The target is a VapC family ribonuclease toxin from a Nocardia toxin-antitoxin system: MTQPELTTLFWPVLQSYLRIVTHPTICASPLPIATAQQAVEAVLASPSIRVVAEGENFWRCYRQVGGGRGNEVPDAVIVALMLEHGVSTIYSRDRDFRKYPAISVRDPFAD

The starting design is a minibinder of 84 residues: SLSEAALVILIIMDLDRLVSEYEEALRPFRRDPGNRRLRRRLRRIKREIEDAVREYKRVVASFTNPVLAAFLYILLDKIKIRDQ

The predicted pose of the binder on its target:
Amino acid sequence: MTQPELTTLFWPVLQSYLRIVTHPTICASPLPIATAQQAVEAVLASPSIRVVAEGENFWRCYRQVGGGRGNEVPDAVIVALMLEHGVSTIYSRDRDFRKYPAISVRDPFAD
Amino acid sequence: SLSEAALVILIIMDLDRLVSEYEEALRPFRRDPGNRRLRRRLRRIKREIEDAVREYKRVVASFTNPVLAAFLYILLDKIKIRDQ
């Protein structure tokens, strides 16, 4: 029996979302906290979407990625989560992801 | 082929990086607000964010998953940086 492929999102991505939509400098009228949480809850309630966090193999995967310095660390966390959860291709406009040999990087907007 | 979730990840992480760059540029500007070089850097990053929001709204307009589309539209509609 064939099942639709589940869409995988990562908790750090949802964390970034929450940070931006409530940001007093980036948003002239930031979302109230409850409204921001409701937006995330709609994603969590979708049966076609799977949201995952760091698991028992996360640190091993993070070491394999090689980590990062300063502002590179959030990116390295995403790559480590992809590795841990078997996602081998990242879609990014950021060329800095090419330094991680364990994943393929595609810019879906490149000519 | 691209999944819409992969695009959600790309959009949020790209905007997160740009927002972090804006925050880092804002700190020294607030300490020296007469500095034209620092003001130009802020304006450049603000423009990059505005351009990204405009582009990503076009991308989301073709989404077929209404949960993911609504999720991103909330973010993209809320981003509005005041002039410094």

The binder's first helix runs along a hydrophobic stretch of the target that includes L9, V13 and I20, passing target Y91 and F109 near its beginning and target R19 farther along. Its third helix covers target Y17 and V43, and its tail lies against the target loop bearing I26 and A28. Every structure and effect described here is predicted, and none is measured. Each round makes replacements in the template, the best binder so far.

Round 1 makes L10A/I81V. Binder L10 rests against target Y91, S92, P108 and F109, and binder I81 against target I26. If you make these replacements, predicted binding stays about level, so the template stands. Alanine reaches only Y91 and P108, while valine still meets I26. The leucine's extra reach appears to be worth little.

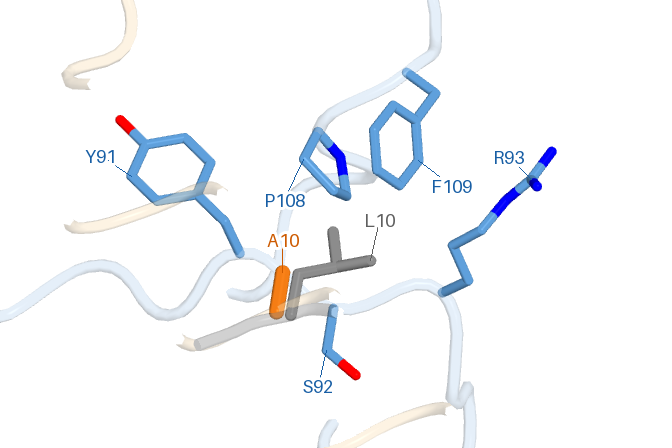
L10A is shown near target Y91, P108 and F109, with the old side chain gray, the new one orange and target residues blue. In every panel, a dashed line is a polar contact in that particular model; some don't hold up in repeat predictions, and the text doesn't count them.

Round 2 makes L2P/A6E. Binder L2 touches target Y91 and P108, and binder A6 also touches Y91. In a word, the prediction is better, and both replacements enter the template. The new residues keep the same partners, and binder M13 gains target F97. Proline may stiffen the approach to the helix, and glutamate generally suits a helix's amino end, but neither can be credited separately.

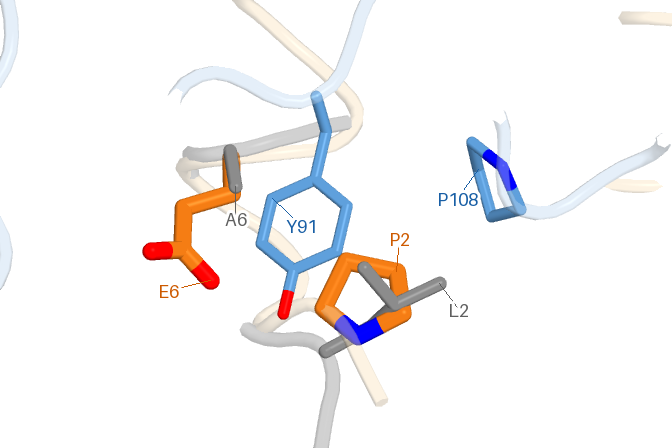
L2P and A6E are shown with target Y91 and P108.

Round 3 makes M13G/D16E. Binder M13 lies among target V13, I78, I90 and F97, while binder D16 hydrogen-bonds to target S16 and forms a salt bridge with R19. With these replacements, the template is expected to be roughly matched as a binder, and it stays. Glutamate preserves both polar links, but glycine has no lasting partner. The contacts do not explain why losing methionine costs so little.

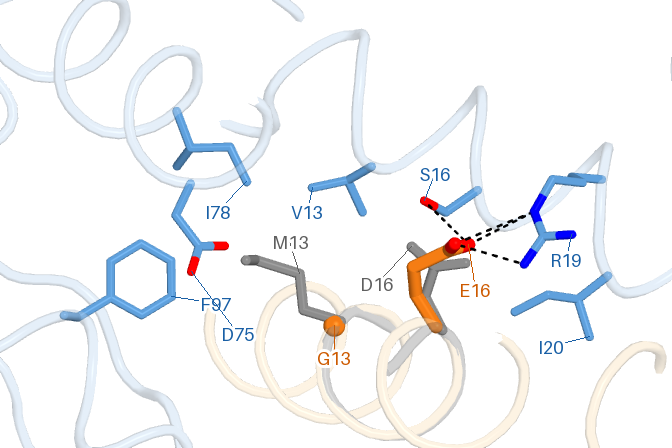
M13G and D16E are shown with target V13, S16, R19, I78 and F97.

Round 4 makes E55V/F71Y. Binder E55 pairs with target R93, and binder F71 sits among target L14, Y17, A39, V40 and V43. The pair can be called neutral for predicted binding and is set aside. Valine exchanges the salt bridge for contact with target F109, and tyrosine keeps all those neighbors except L14. The pocket seems to accept either aromatic ring.

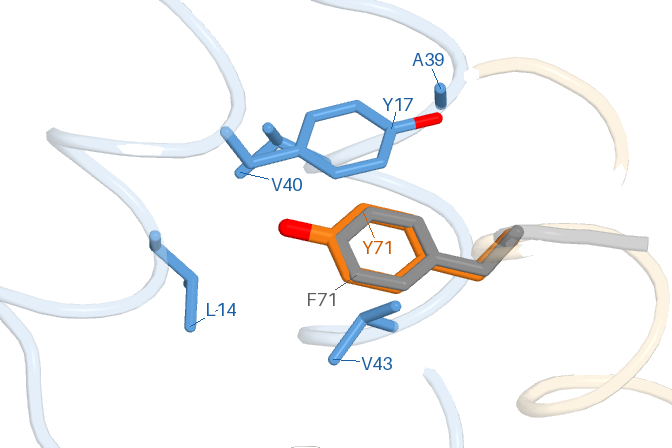
F71Y is shown with target L14, Y17, A39, V40 and V43.

Round 5 makes V8P/I74T. Binder V8 and I74 touch target L9 and L31, respectively. For computed binding, the change is neutral, leaving the template as it is. Proline only grazes L9 and threonine only grazes target Y17, while binder E6 gains hydrogen bonds to target S88 and the T89 backbone. These may offset the lost packing.

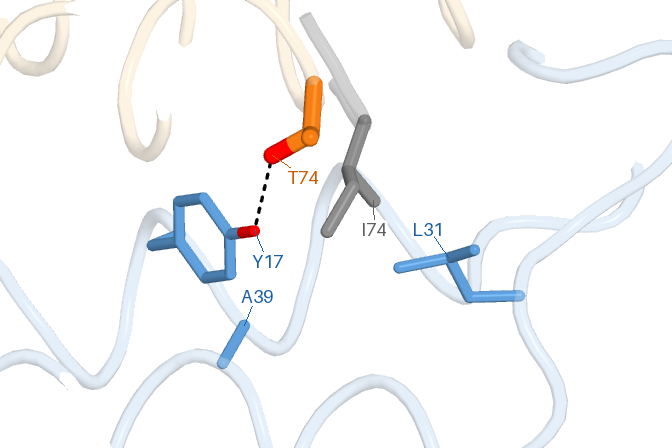
I74T is shown with target Y17, L31 and A39.

Round 6 makes R30K/I81Q. Binder R30 brushes target T25, and binder I81 meets target I26. The pair has little effect on predicted binding and is not kept. Neither new residue holds a steady contact, which suggests that both positions are peripheral.

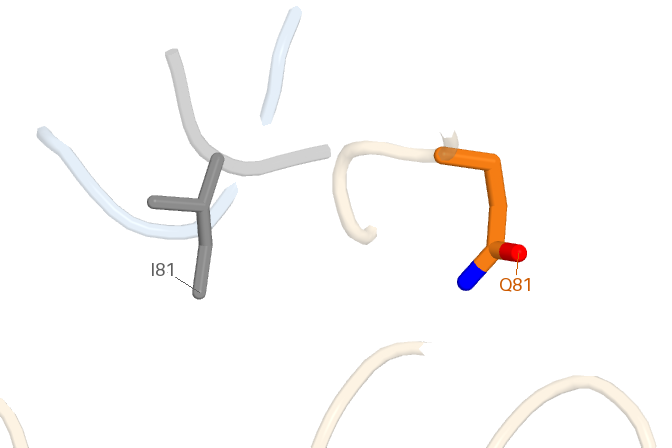
I81Q is shown with the old binder laid onto the new pose and no target residue close enough to draw.

Round 7 makes E24N/L26H. Binder E24 and L26 only skim target N71 and T25, respectively. If you make both replacements, modelled binding stays put, as does the template. Asparagine loses touch with the target, whereas histidine settles against T25. Such small adjustments at the rim probably carry little weight.

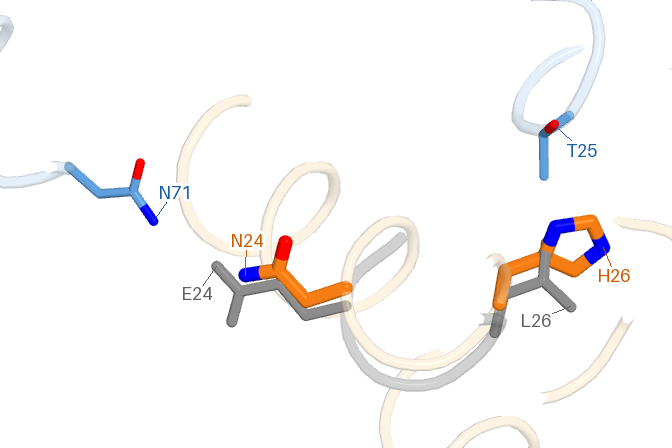
E24N and L26H are shown with target T25 and N71.

Round 8 makes S20T/K78A. Binder S20 hydrogen-bonds to target R19, while binder K78 bonds to the backbone of target S29 and lies along P30 and L31. The one-word prediction is neutral, and the template remains. Threonine's hydroxyl preserves the bond to R19. Alanine gives up the lysine's partners and touches target V21, so the lysine's hold on this loop appears dispensable.

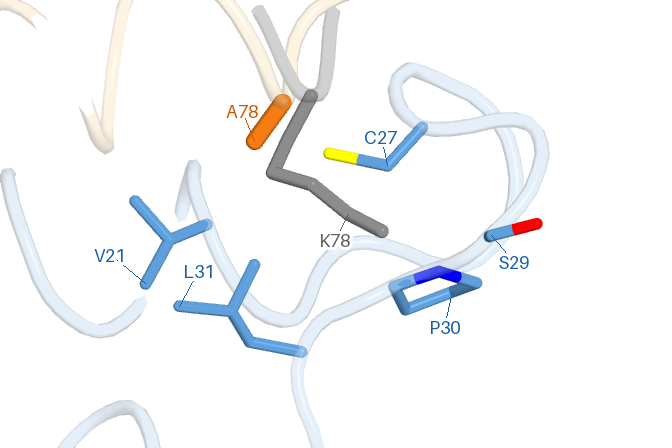
K78A is shown with target V21, S29, P30 and L31.

Round 9 makes E6I/M13F. Binder E6 touches target Y91, and binder M13 reaches target V13, I78, I90 and F97. If these replacements go ahead, the template is predicted to be the better binder, so it is retained. Isoleucine still meets Y91, but phenylalanine trades I90 and F97 for target P12 and S16, and binder L10 loses target R93 and F109. Since glycine is tolerated at position 13, an awkwardly fitting ring is a likelier cause than the missing methionine. Removing the glutamate may also matter.

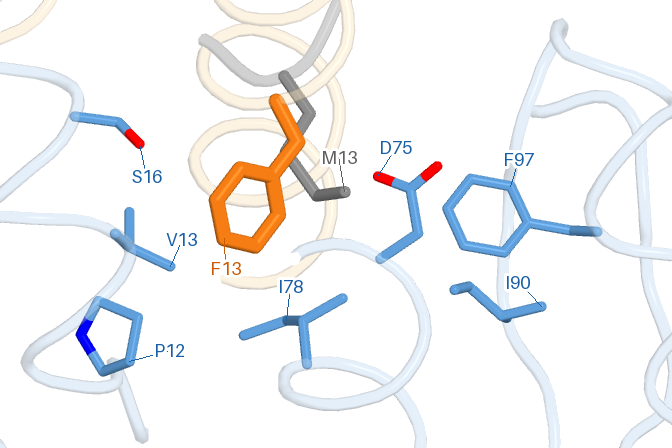
M13F is shown with target P12, V13, S16, I78, I90 and F97.

Round 10 makes A5P/L10F. Binder A5 touches target T7, and binder L10 touches target Y91, S92, R93, P108 and F109. This pair counts as a winner for predicted binding and joins the template. Proline adds target L6, and phenylalanine keeps all the leucine's partners. Binder I9 gains target I90, although binder E55 loses its salt bridge. The larger ring plausibly fills the space by Y91 and F109 more fully, but this round cannot separate its effect from the proline's.

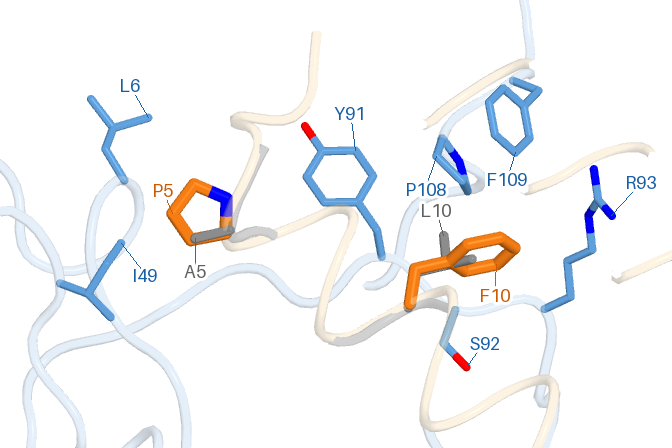
A5P and L10F are shown with target L6, Y91, R93, P108 and F109.

Round 11 makes L68I/R82K. Binder L68 touches target I49, while binder R82 lies against target A28 and hydrogen-bonds to its backbone. For predicted binding, the pair is detrimental, and it is dropped. Isoleucine keeps I49 and adds target T7; lysine keeps A28 but loses the hydrogen bond. Binder I9 and M13 also both lose target I90. Either the missing bond or a displaced first helix could be responsible, however conservative the replacements look.

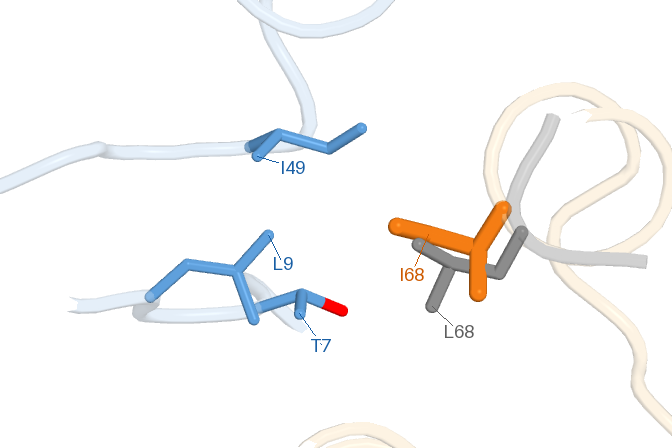
L68I is shown with target T7, L9 and I49.

Round 12 makes I12S/R30K. Binder I12 contacts target V13, S16 and Y17, while binder R30 has no regular partner. The replacements leave computed binding much the same and are not carried forward. Serine makes only glancing contact with V13 and S16, and lysine stays unengaged. The contacts offer no clear reason why this loss of packing is tolerated.

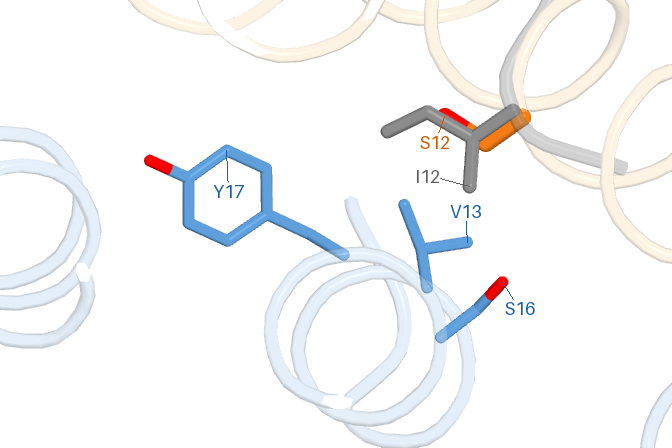
I12S is shown with target V13, S16 and Y17.

Round 13 makes I74R/K78M. Both binder residues touch target L31, and K78 also meets target P30 and bonds to the S29 backbone. If you make this change, expected binding holds about steady, and the template is unchanged. Arginine keeps L31, and methionine keeps P30 and L31 without the hydrogen bond. Their long carbon chains can apparently cover much the same surface.

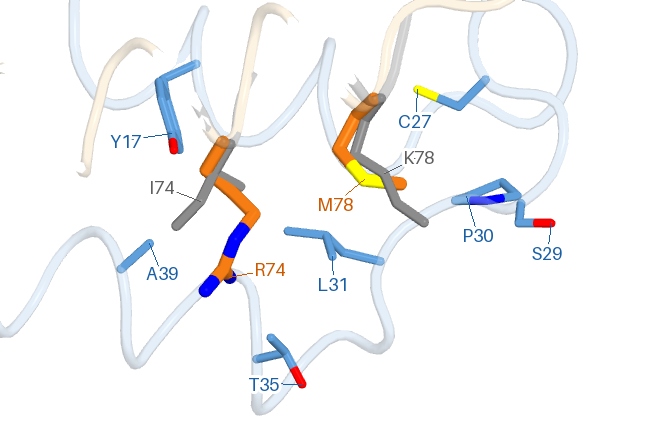
I74R and K78M are shown with target Y17, S29, P30 and L31.

Round 14 makes E6D/D16Q. Binder E6 touches target Y91, and binder D16 engages target S16 and R19. Summed up in a word, the predicted effect is neutral, so the template stands. Aspartate keeps Y91, and glutamine keeps the hydrogen bond to S16 but cannot form the salt bridge. A charge at binder position 16 seems unnecessary, perhaps because binder E23 still pairs with R19.

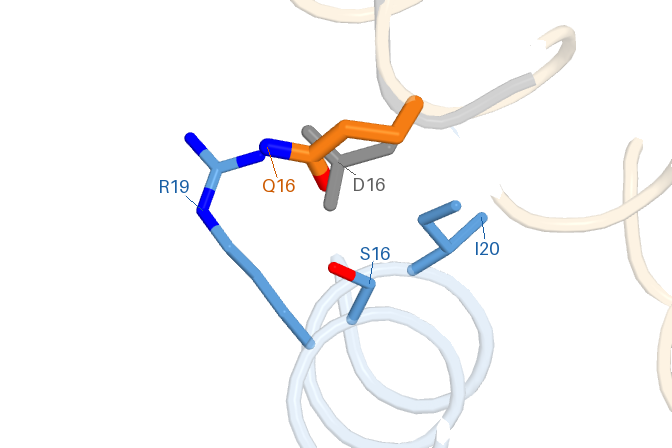
D16Q is shown with target S16, R19 and I20.

Round 15 makes I9T/I74W. Binder I9 nestles among target L9, F10, V13 and I90, and binder I74 touches target L31. If both go in, the template is about equalled in predicted binding and keeps its place. Threonine retains only V13, whereas tryptophan spreads across target L31, T35 and A39. A loss on one helix may be balanced by a gain on another.

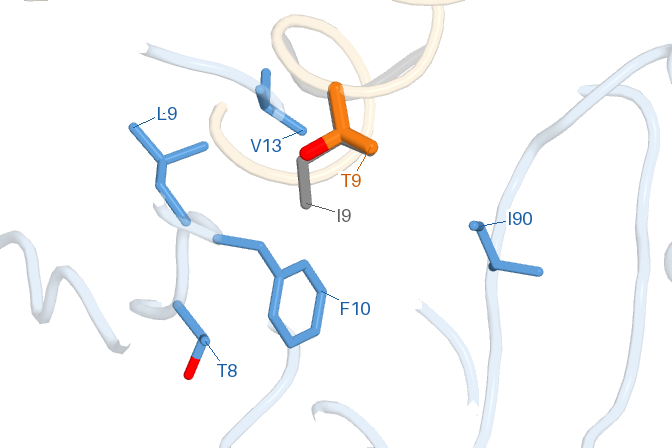
I9T is shown with target L9, F10, V13 and I90.

Round 16 makes P2W/K80W. Binder P2 touches target Y91 and P108, and the backbone of binder K80 hydrogen-bonds to those of target I26 and A28. In predicted binding this pair is a loser by a wide margin, and it is discarded. Both tryptophans preserve those contacts, and binder W2 adds target R106 and D107. However, binder W80 now leans on A28, and binder R82 loses both its packing and its hydrogen bond there. Crowding of the tail or removal of the proline may be to blame. Added contacts evidently need not mean a better fit.

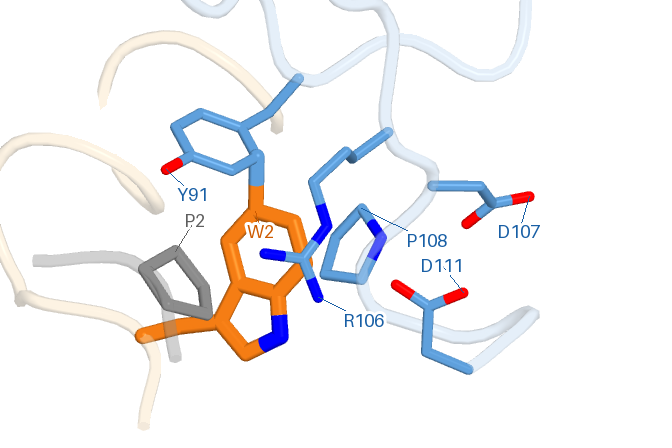
P2W is shown with target Y91, R106, D107 and P108.

Round 17 makes P5A/I9V. Binder P5 touches target L6 and T7, and binder I9 touches target L9, F10, V13 and I90. For modelled binding, the pair is neutral, and the template stays. Alanine loses L6, and valine loses only V13. Because undoing the proline costs little here, L10F is the likelier source of the gain in round 10, although I9V prevents a clean comparison.

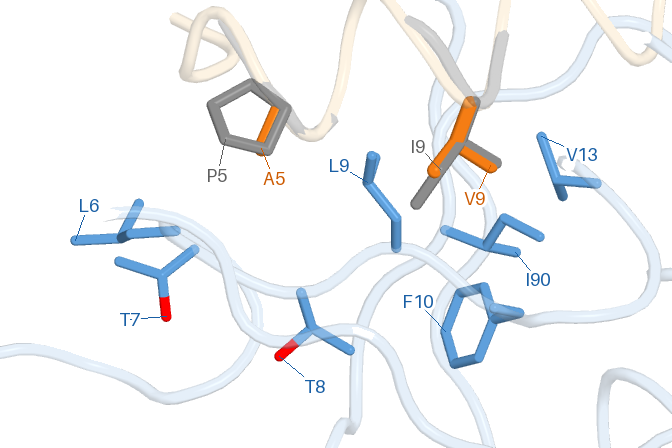
P5A and I9V are shown with target L6, T7, L9, F10, V13 and I90.

Round 18 makes S1V/V67Y. Binder S1 just reaches target Y91, and binder V67 sits against target V43. The pair weakens predicted binding and is rejected. The new valine is as marginal as the serine, while tyrosine leaves V43 and merely brushes target S46. Binder R82 also loses its packing against target A28. The ring is probably too large for the space that V67 occupies, though S1V cannot be excluded.

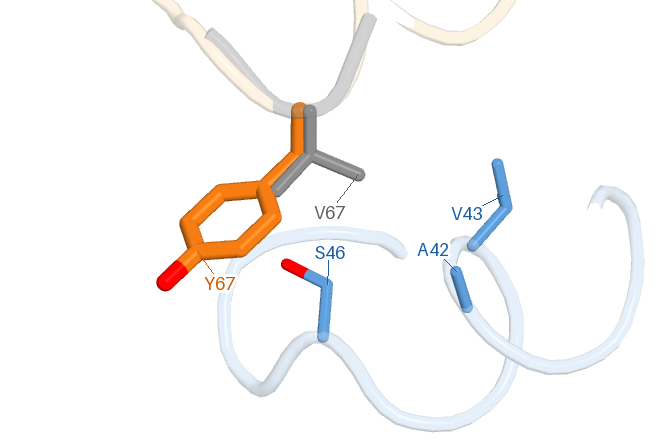
V67Y is shown with target A42, V43 and S46.

Round 19 makes F10N/F71R. Binder F10 occupies the site around target Y91, P108 and F109, and binder F71 the pocket of target L14, Y17, A39, V40 and V43. If you make these replacements, predicted binding falls steeply, and the template is kept. Asparagine holds only Y91, with a hydrogen bond to its backbone, and arginine holds only A39. Polar groups presumably substitute poorly for rings on these largely hydrophobic surfaces. Since alanine is tolerated at position 10 in round 1, F71R may bear more of the cost, but it is not tested alone.

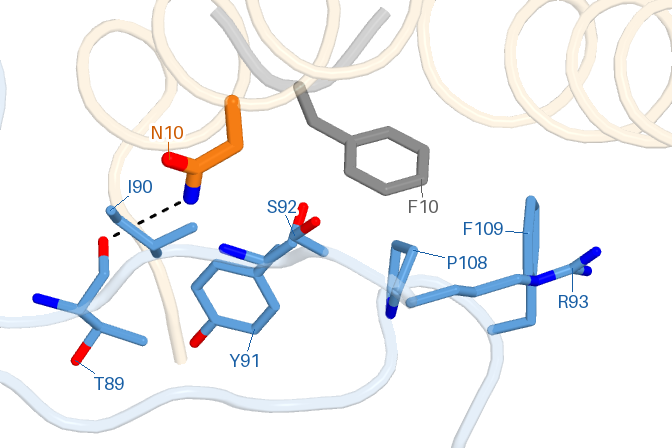
F10N is shown with target Y91, S92, R93, P108 and F109.

The best design overall carries L2P/A5P/A6E/L10F and is predicted to bind far better than the start, with a confidently modelled interface: SPSEPELVIFIIMDLDRLVSEYEEALRPFRRDPGNRRLRRRLRRIKREIEDAVREYKRVVASFTNPVLAAFLYILLDKIKIRDQ

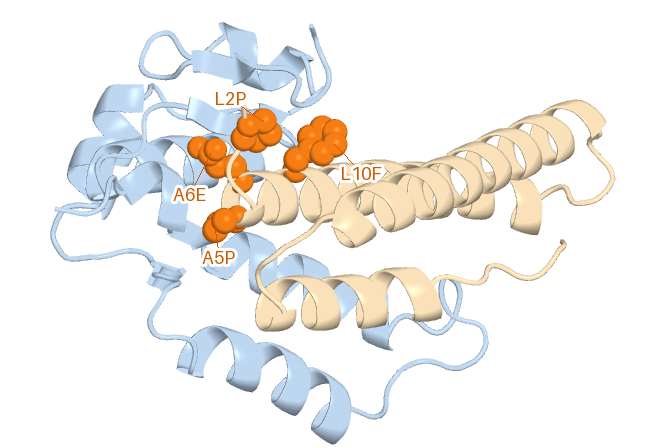
The whole final complex is shown with the target pale blue, the binder pale orange and the side chains of L2P/A5P/A6E/L10F as orange spheres.

The predictions favor a binder with aromatic anchors: phenylalanine at position 10 against target Y91 and F109, and phenylalanine or tyrosine at 71 beside target Y17 and V43. Near the amino end, they favor proline at 2 together with an acidic residue at 6. They also support keeping binder V67 and L68 against target V43 and I49, and a tail whose backbone pairs with the target loop while R82 bonds to target A28. Binder V19, L75 and I79 cover target I20, and binder E23 pairs with target R19, but these positions remain untested.

Binder positions 16 and 20 accept alternative hydrogen-bonding side chains, and 74, 78 and 81 tolerate quite different chemistry. The changes to avoid, each judged as a pair, are polar residues at both anchors, tryptophans at 2 and 80, and, less severely, E6I/M13F, L68I/R82K and S1V/V67Y. In these predictions, the target rewards bulk only where it appears to have room for it.